Antibody variants against an ApeI dehydratase-like protein

Our target is an ApeI dehydratase-like domain-containing protein from Pseudomonadota, with this sequence: MSLPDAQLIEHGDTAVRLRILAEAGLVHFQGHFPGTPILPGVAQVDWAIRFAQQYFSPAGSCERIEALKFNDRVLPGETLELRLDWSADKATLRFAYTADGQAKSSGKVVFNP

Here is the starting antibody Fv, numbered sequentially along each chain: VH: QVQLQESGPGLVKPSETLSLTCTVSGFSVSTATVHWVRQAPGKGLEWLGVIDNQRNTNYNTPFTSRLTISVDTSKNQFSLKLSSVTAADTAVYYCAREKNSALAHWGQGTLVTVSS VL: EIVLTQSPDFQSVTPKEKVTITCRASQSVKKWFHWYQQKPDQSPKLLIKHASKLESGIPSRFSGSGSGTDFTLTINSLEAEDAATYYCQQTYSTIWTFGQGTKLEIK

In silico complex, binder last:
């Protein structure tokens, strides 16, 4: 699946901030769930990993995911902010999603060296 | 009920600093993103800048040397200071709250006239 | 800077007619684009966000379309209270910009 439309709002050596529109037409809302569209947690994690691969170019693939939290639902039409923090010496990504200042999800992804 | 209200002096002398406050209610000041927009009499809307929910600011290019946007969470207030004003800074000044990357809630605006 | 150019600058319209206002961006803003209404002596009011999503409380006669560089605001069956100035806005760039405005008056 393709990445969502995202705006780069800050790009540093070890940190990236992106703004993502959770459009109602995203395929990720189809069937999840009928009558109650919610952005799947796995989509949020997948996007974080794929954006980190784009911006930080980790040497290996995703090995494991730790400290995963889902604080609140992401509904259609919400604007998300995704912060990615990369530690190259540990091959570790930390990600956090917020919307209008409210935490949505966060986690830690460890990549193979 | 979300409300924003601008206040400050209606008249400012040239070369002085324009100072405005935006008093807010109905949302958490600590998590909000607030913008300032102005409108010269008979003219369109001009975006001035923003203070985001992490207290980072970003200013429109012509104002980077003169504009300061800040927040005082204890008073539920956002502030704008614009230094070295001229007659070209005469405008109605609005504060506005961002929701879902759009300006969903606006104050009533306050007219500031720059005149000797 | 992303420049938004509205057309027309001014339009005199008859009640019950369909009105179309356009806005063109100098580069793609994708769907990070919004419409505002400003009545005389009032603050701007958000009408449509993300090109086509009607804001809560806005009458269904208002609609928006477009993506990228070309956007349209449509008022189906104009009402007298729709006499106002309409502004487009992009929020794609970190520097936000508005169009110059389109003033609608009732004939």
């Amino acid at each position: 699946m393709s990445l969502p439309d995202a705006q780069l709002i800050e790009h540093g050596d070890t940190a990236v901030r992106l703004r993502i529109l959770a459009e109602a037409g995203l395929v990720h809302f189809q069937g999840h769930f009928p009558g109650t569209p919610i952005l799947p947690g796995v989509a949020q994690v997948d996007w974080a990993i794929r954006f980190a691969q784009q911006y930080f170019s980790p040497a290996g693939s995703c090995e494991r995911i730790e400290a995963l939290k889902f604080n609140d639902r992401v509904l259609p039409g919400e604007t998300l902010e995704l912060r990615l923090d990369w530690s190259a010496d540990k091959a570790t990504l930390r990600f956090a999603y917020t919307a209008d200042g409210q935490a949505k999800s966060s986690g830690k992804v460890v990549f193979n060296p | 009920q979300v409300q924003l209200q601008e206040s400050g002096p209606g008249l400012v002398k040239p070369s002085e600093t324009l100072s405005l406050t935006c008093t807010v209610s109905g949302f958490s000041v600590s998590t909000a993103t607030v913008h300032w927009v102005r409108q010269a009499p008979g003219k369109g809307l001009e975006w001035l800048g923003v203070i985001d929910n992490q207290r980072n600011t970003n200013y429109n290019t012509p104002f980077t040397s003169r504009l300061t946007i800040s927040v005082d969470t204890s008073k539920n207030q956002f502030s704008l200071k614009l230094s070295s004003v001229t007659a070209a800074d005469t405008a109605v000044y609005y504060c506005a709250r961002e929701k879902n990357s759009a300006l969903a809630h606006w104050g009533q605006g306050t007219l500031v006239t720059v005149s000797s | 800077e992303i420049v938004l150019t509205q057309s027309p600058d001014f339009q005199s319209v008859t009640p019950k007619e369909k009105v179309t206002i356009t806005c063109r961006a100098s580069q793609s803003v994708k769907k990070w684009f919004h419409w505002y209404q400003q009545k005389p002596d009032q603050s701007p009011k958000l009408l449509i966000k993300h090109a086509s999503k009607l804001e809560s409380g806005i009458p269904s006669r208002f609609s928006g379309s477009g993506s990228g560089t070309d956007f349209t605001l449509t008022i189906n069956s104009l009402e007298a209270e729709d006499a106002a100035t309409y502004y487009c806005q992009q929020t794609y760039s970190t520097i936000w910009t508005f169009g110059q405005g389109t003033k609608l008056e009732i004939k």

All structures and binding effects here are computed estimates that only experiments could confirm.

We begin with arginine in place of heavy Asn56, in CDR-H2, and the mutant comes out ahead in the prediction. The asparagine only grazes target Arg17, while the longer arginine lies against it and forms a salt bridge with target Glu81. Those gains seem to outweigh the nearby positive charges of target Arg17 and Arg83. This becomes our reference, the best design so far and the one we build on.

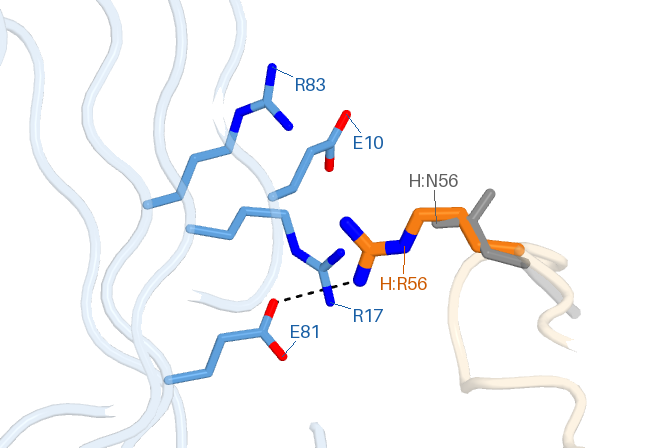
Arginine (orange) in place of heavy Asn56 (gray), with target Glu10, Arg17, Glu81 and Arg83 in blue. Here and below, any dashes link polar atoms that lie close in one sampled model; the text follows the consensus of the predictions, so the two can differ.

With serine in place of heavy Thr31, in CDR-H1, predicted binding is about the same. Threonine brushes the target loop from Asp100 to Gln102, and serine settles against Gly101 in that loop and hydrogen bonds to Gln102. Either small hydroxyl side chain apparently serves, and the reference keeps threonine.

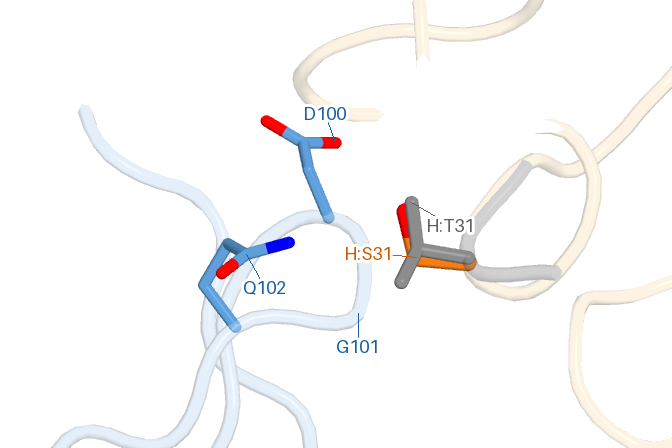
Serine in place of heavy Thr31, with target Asp100, Gly101 and Gln102.

Now take serine in place of heavy Asp52, in CDR-H2, together with methionine in place of light Trp32, in CDR-L1. This mutant scores far below the reference. The aspartate has only marginal contact with target Arg17, whereas the tryptophan spreads across target Arg19, Ile20, Leu21 and Thr79. The mutant cannot be placed reliably on the target. Losing the broad ring is a plausible cause, but we cannot separate the two mutations.

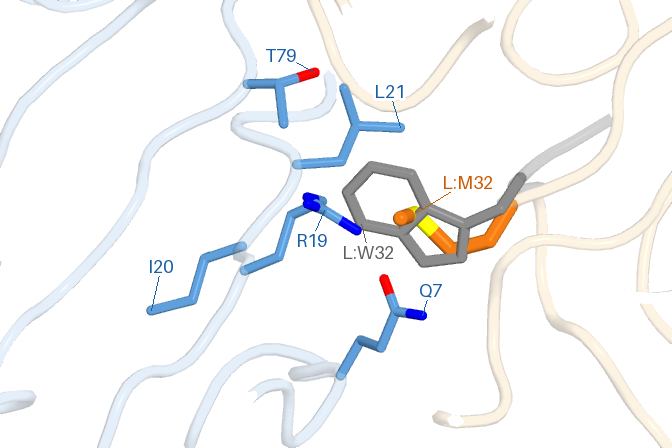
Methionine in place of light Trp32, with target Gln7, Arg19, Ile20, Leu21 and Thr79.

Another pair puts tyrosine in place of heavy Asn53, in CDR-H2, and glutamate in place of light Lys53, in CDR-L2. The mutant is predicted to bind better. Where asparagine skims target Asp100 and Gly101, tyrosine rests on that glycine and hydrogen bonds to target Glu81 and Thr98. The light-chain lysine has no lasting contact, and the glutamate just reaches target Gly77.

Elsewhere, heavy Asn100 now leans on target Glu78 and heavy Ser101 hydrogen bonds to target Thr79, while heavy Arg56 loses its salt bridge. A glycine leaves room for a ring to lie close, so tyrosine is a tempting explanation, but the credit belongs to the pair. Both mutations enter the reference.

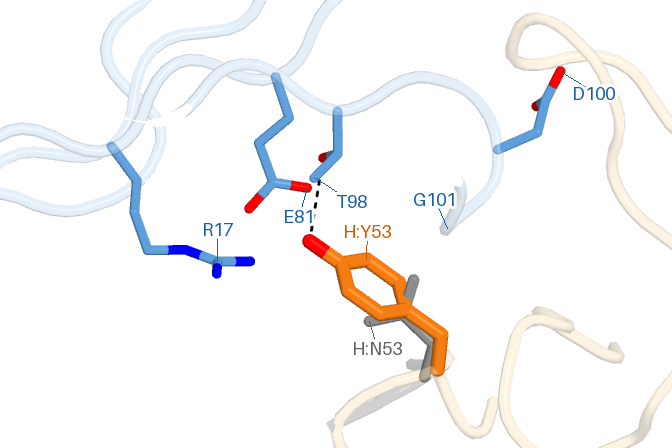
Tyrosine in place of heavy Asn53, with target Arg17, Glu81, Thr98, Asp100 and Gly101.

In CDR-H3, glutamate in place of heavy Ser101 comes out far behind in the prediction. Serine's hydrogen bond to target Thr79 gives way to packing against target Arg19 and Thr79, plus a salt bridge to that arginine. This sounds attractive, but fitting a larger, charged group here and stripping away its water may cost more than the bridge returns.

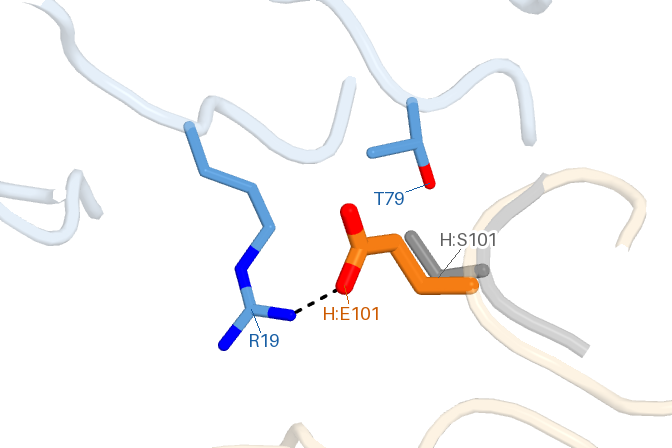
Glutamate in place of heavy Ser101, with target Arg19 and Thr79.

One residue earlier, we have tryptophan in place of heavy Asn100, and this mutant is predicted to bind worse. Asparagine sits against target Glu78, hydrogen bonds to the backbone of target Thr79, and uses its own backbone to bond to target Asp100. Tryptophan covers those residues and target Ala99 but lacks the hydrogen bonds. Heavy Arg56 and Arg97 gain salt bridges to target Glu81 and Asp100, respectively, and heavy Ser101 bonds to target Arg19, yet these additions apparently fail to compensate.

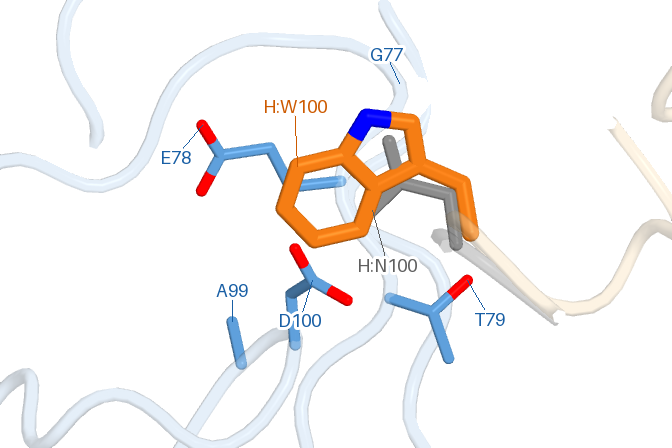
Tryptophan in place of heavy Asn100, with target Gly77, Glu78, Thr79, Ala99 and Asp100.

What about glutamine in place of heavy Ser101? It scores below the reference. Like glutamate, it presses against target Arg19 and Thr79 and gives up serine's hydrogen bond. Since glutamine is neutral, charge cannot be the whole story, and the position seems to prefer a small side chain with a well-placed hydroxyl.

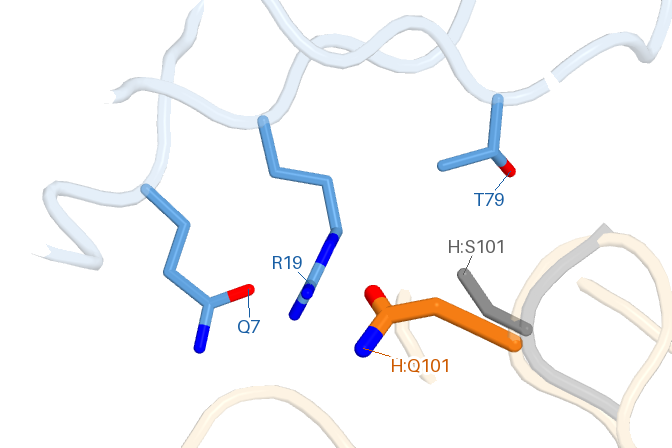
Glutamine in place of heavy Ser101, with target Gln7, Arg19 and Thr79.

Lysine in place of heavy Asn100 comes out roughly level in the prediction. Packing shifts from target Glu78 to Gly77, and the lysine's backbone hydrogen bonds to target Thr79 and Asp100. A flexible polar residue may be tolerated because the loop stays attached to the same partners. Asparagine remains in the reference.

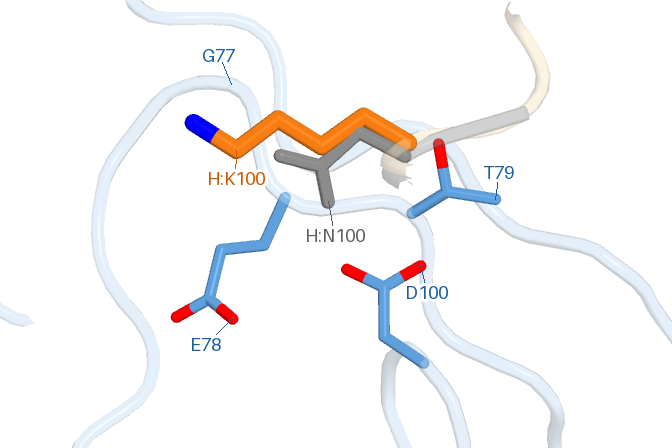
Lysine in place of heavy Asn100, with target Gly77, Glu78, Thr79 and Asp100.

Changing both neighbours, with aspartate in place of heavy Asn100 and glutamate in place of heavy Ser101, gives a mutant predicted to bind far worse. The original residues engage target Glu78, Thr79 and Asp100, but the mutant yields no trustworthy complex to compare. Repulsion from this acidic patch is possible. However, the glutamate is very costly alone, so the aspartate's share is unknown.

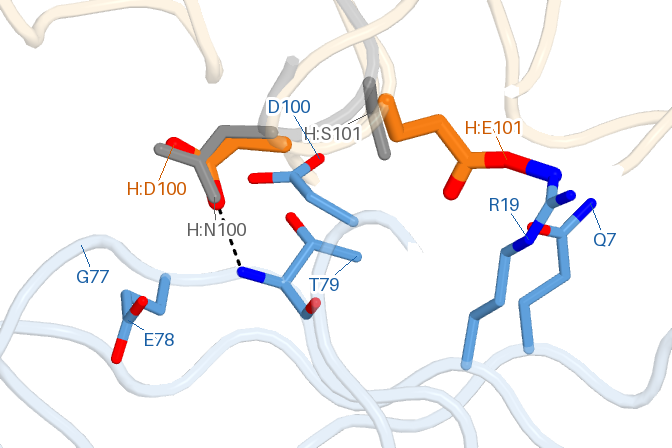
Aspartate and glutamate in place of heavy Asn100 and Ser101, with target Gln7, Arg19, Gly77, Glu78, Thr79 and Asp100.

Over in CDR-L3, valine in place of light Thr91 scores above the reference. Both residues hydrogen bond to target Arg19 through their backbone, so the contacts do not explain the gain. Exchanging a hydroxyl for a methyl group might improve packing within the antibody. We carry valine forward into the reference.

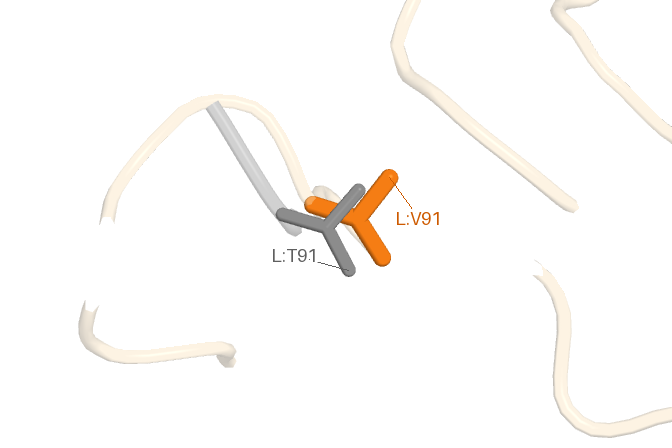
Valine in place of light Thr91, with no target residue near enough to draw.

With glutamate in place of light Trp32, the mutant falls far behind in the prediction. Tryptophan covers target Arg19, Ile20, Leu21 and Thr79, and with glutamate the binding geometry becomes uncertain. Despite the arginine, this patch of strands seems to call for a broad, largely nonpolar surface that a carboxylate cannot supply.

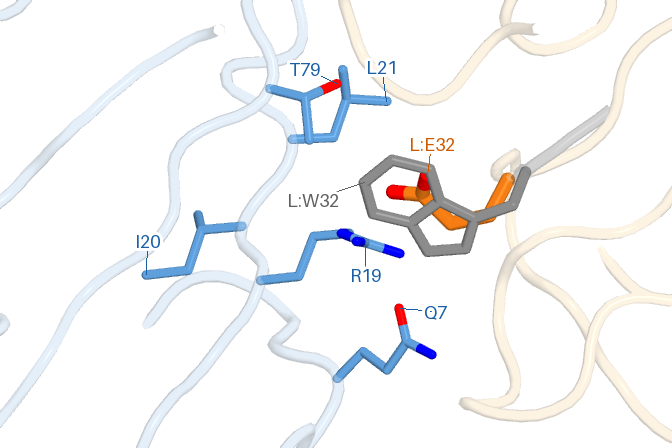
Glutamate in place of light Trp32, with target Gln7, Arg19, Ile20, Leu21 and Thr79.

Next comes aspartate in place of heavy Tyr53, along with glycine in place of light His50, in CDR-L2. The pair scores far below the reference. Aspartate hardly reaches target Gly101, where tyrosine rests, and glycine loses histidine's contact with target Leu21. Although heavy Lys99 gains packing against target Asp100, light Val91 loses its bond to target Arg19 and light Tyr92 its packing against target Gln7. Removing both rings may loosen the wider interface, but we cannot apportion the loss.

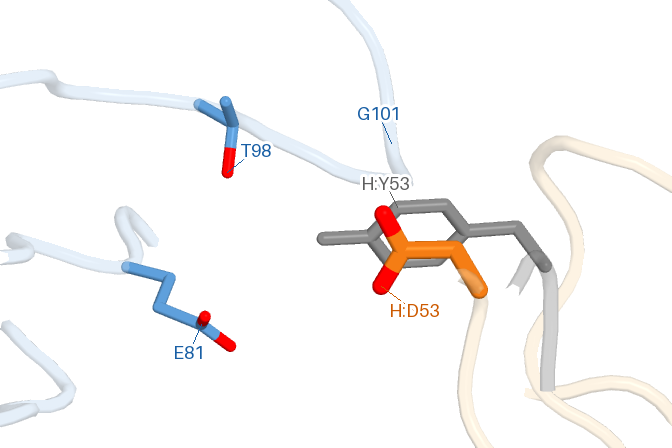
Aspartate in place of heavy Tyr53, with target Glu81, Thr98 and Gly101.

Back in CDR-H3, leucine in place of heavy Asn100 is predicted to make binding far worse. Asparagine meets target Glu78 and makes backbone hydrogen bonds to target Thr79 and Asp100, while leucine gives no dependable model of the complex. With lysine tolerated and tryptophan penalized, polarity appears to matter more here than size.

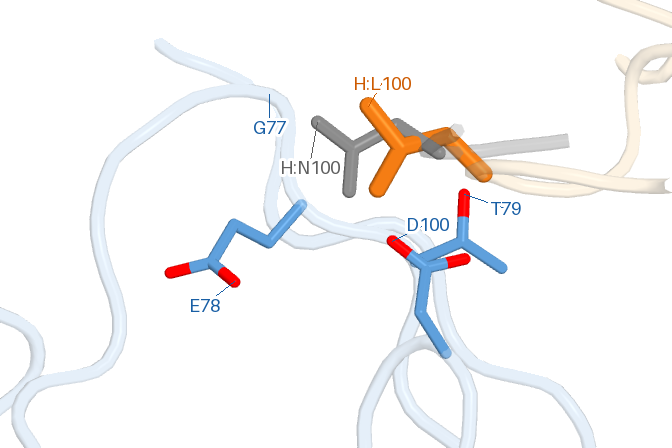
Leucine in place of heavy Asn100, with target Gly77, Glu78, Thr79 and Asp100.

Consider phenylalanine in place of light Trp32. It comes out behind in the prediction. The smaller ring keeps target Arg19 and Leu21 but trades target Ile20 and Thr79 for Asp5, Ala6 and Gln7. New hydrogen bonds, from light Lys30 to the backbone of target Ala6 and from light His50 to target Thr79, do not close the gap. An aromatic ring seems to preserve only part of tryptophan's contribution, and the reference is unchanged.

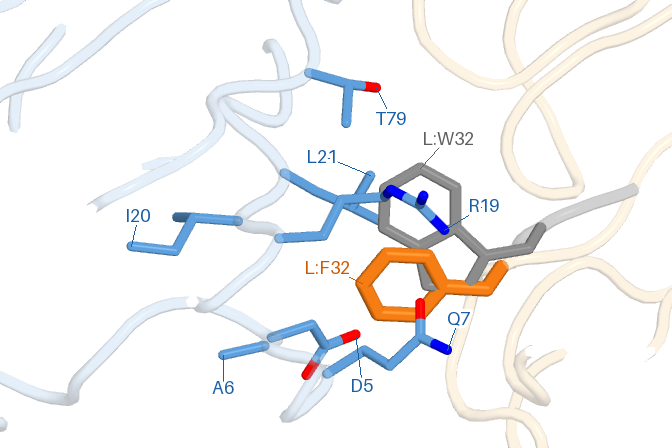
Phenylalanine in place of light Trp32, with target Asp5, Ala6, Gln7, Arg19, Ile20, Leu21 and Thr79.

Combine phenylalanine in place of light Trp32 with threonine in place of light Val91, and the mutant scores far below the reference. Of tryptophan's partners, the ring retains only target Arg19 and Leu21, while threonine keeps the backbone bond to that arginine. Heavy Lys99 gains packing against target Asp100, and light His50 bonds to target Thr79. The drop exceeds that for phenylalanine alone, which again points to a benefit from valine.

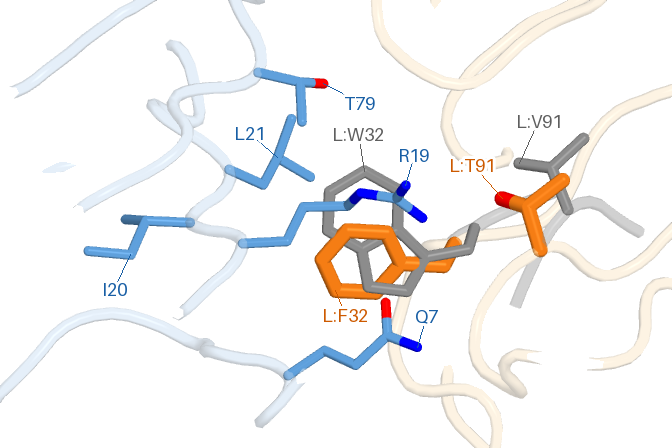
Phenylalanine and threonine in place of light Trp32 and Val91, with target Gln7, Arg19, Ile20, Leu21 and Thr79.

The best design overall therefore carries heavy Tyr53 and Arg56 with light Glu53 and Val91, and it is predicted to bind far better than the start: VH: QVQLQESGPGLVKPSETLSLTCTVSGFSVSTATVHWVRQAPGKGLEWLGVIDYQRRTNYNTPFTSRLTISVDTSKNQFSLKLSSVTAADTAVYYCAREKNSALAHWGQGTLVTVSS VL: EIVLTQSPDFQSVTPKEKVTITCRASQSVKKWFHWYQQKPDQSPKLLIKHASELESGIPSRFSGSGSGTDFTLTINSLEAEDAATYYCQQVYSTIWTFGQGTKLEIK

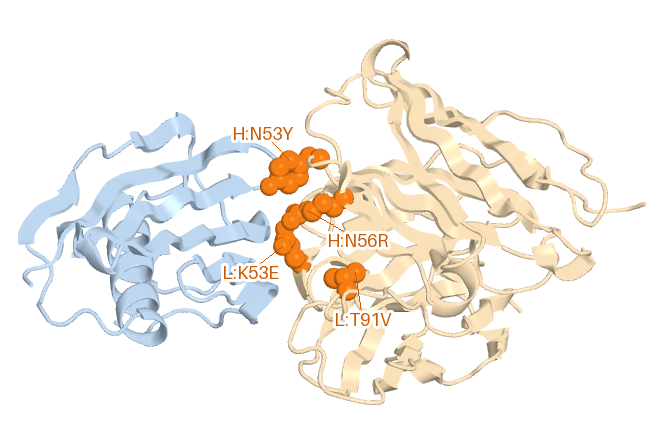
The whole final complex, with the target pale blue, the antibody pale orange and side chains that differ from the start as orange spheres.

So what does this target want? The predictions favor tryptophan at light 32, covering target Arg19 to Leu21 and Thr79. Around it, light His50 meets target Leu21, light Lys30 pairs with target Asp5, and light Tyr92 engages target Gln7. Valine is preferred to threonine at light 91. In CDR-H3, where heavy Lys99 pairs with target Asp100, the predictions favor asparagine or lysine at heavy 100 and a small serine at heavy 101. They also favor arginine at heavy 56 and, as a pair, tyrosine at heavy 53 with glutamate at light 53, while heavy 31 accepts threonine or serine.

The changes to avoid, on these predictions, are a smaller or acidic residue at light 32, a hydrophobic one at heavy 100, a longer one at heavy 101, and removing the rings at heavy 53 and light 50 together.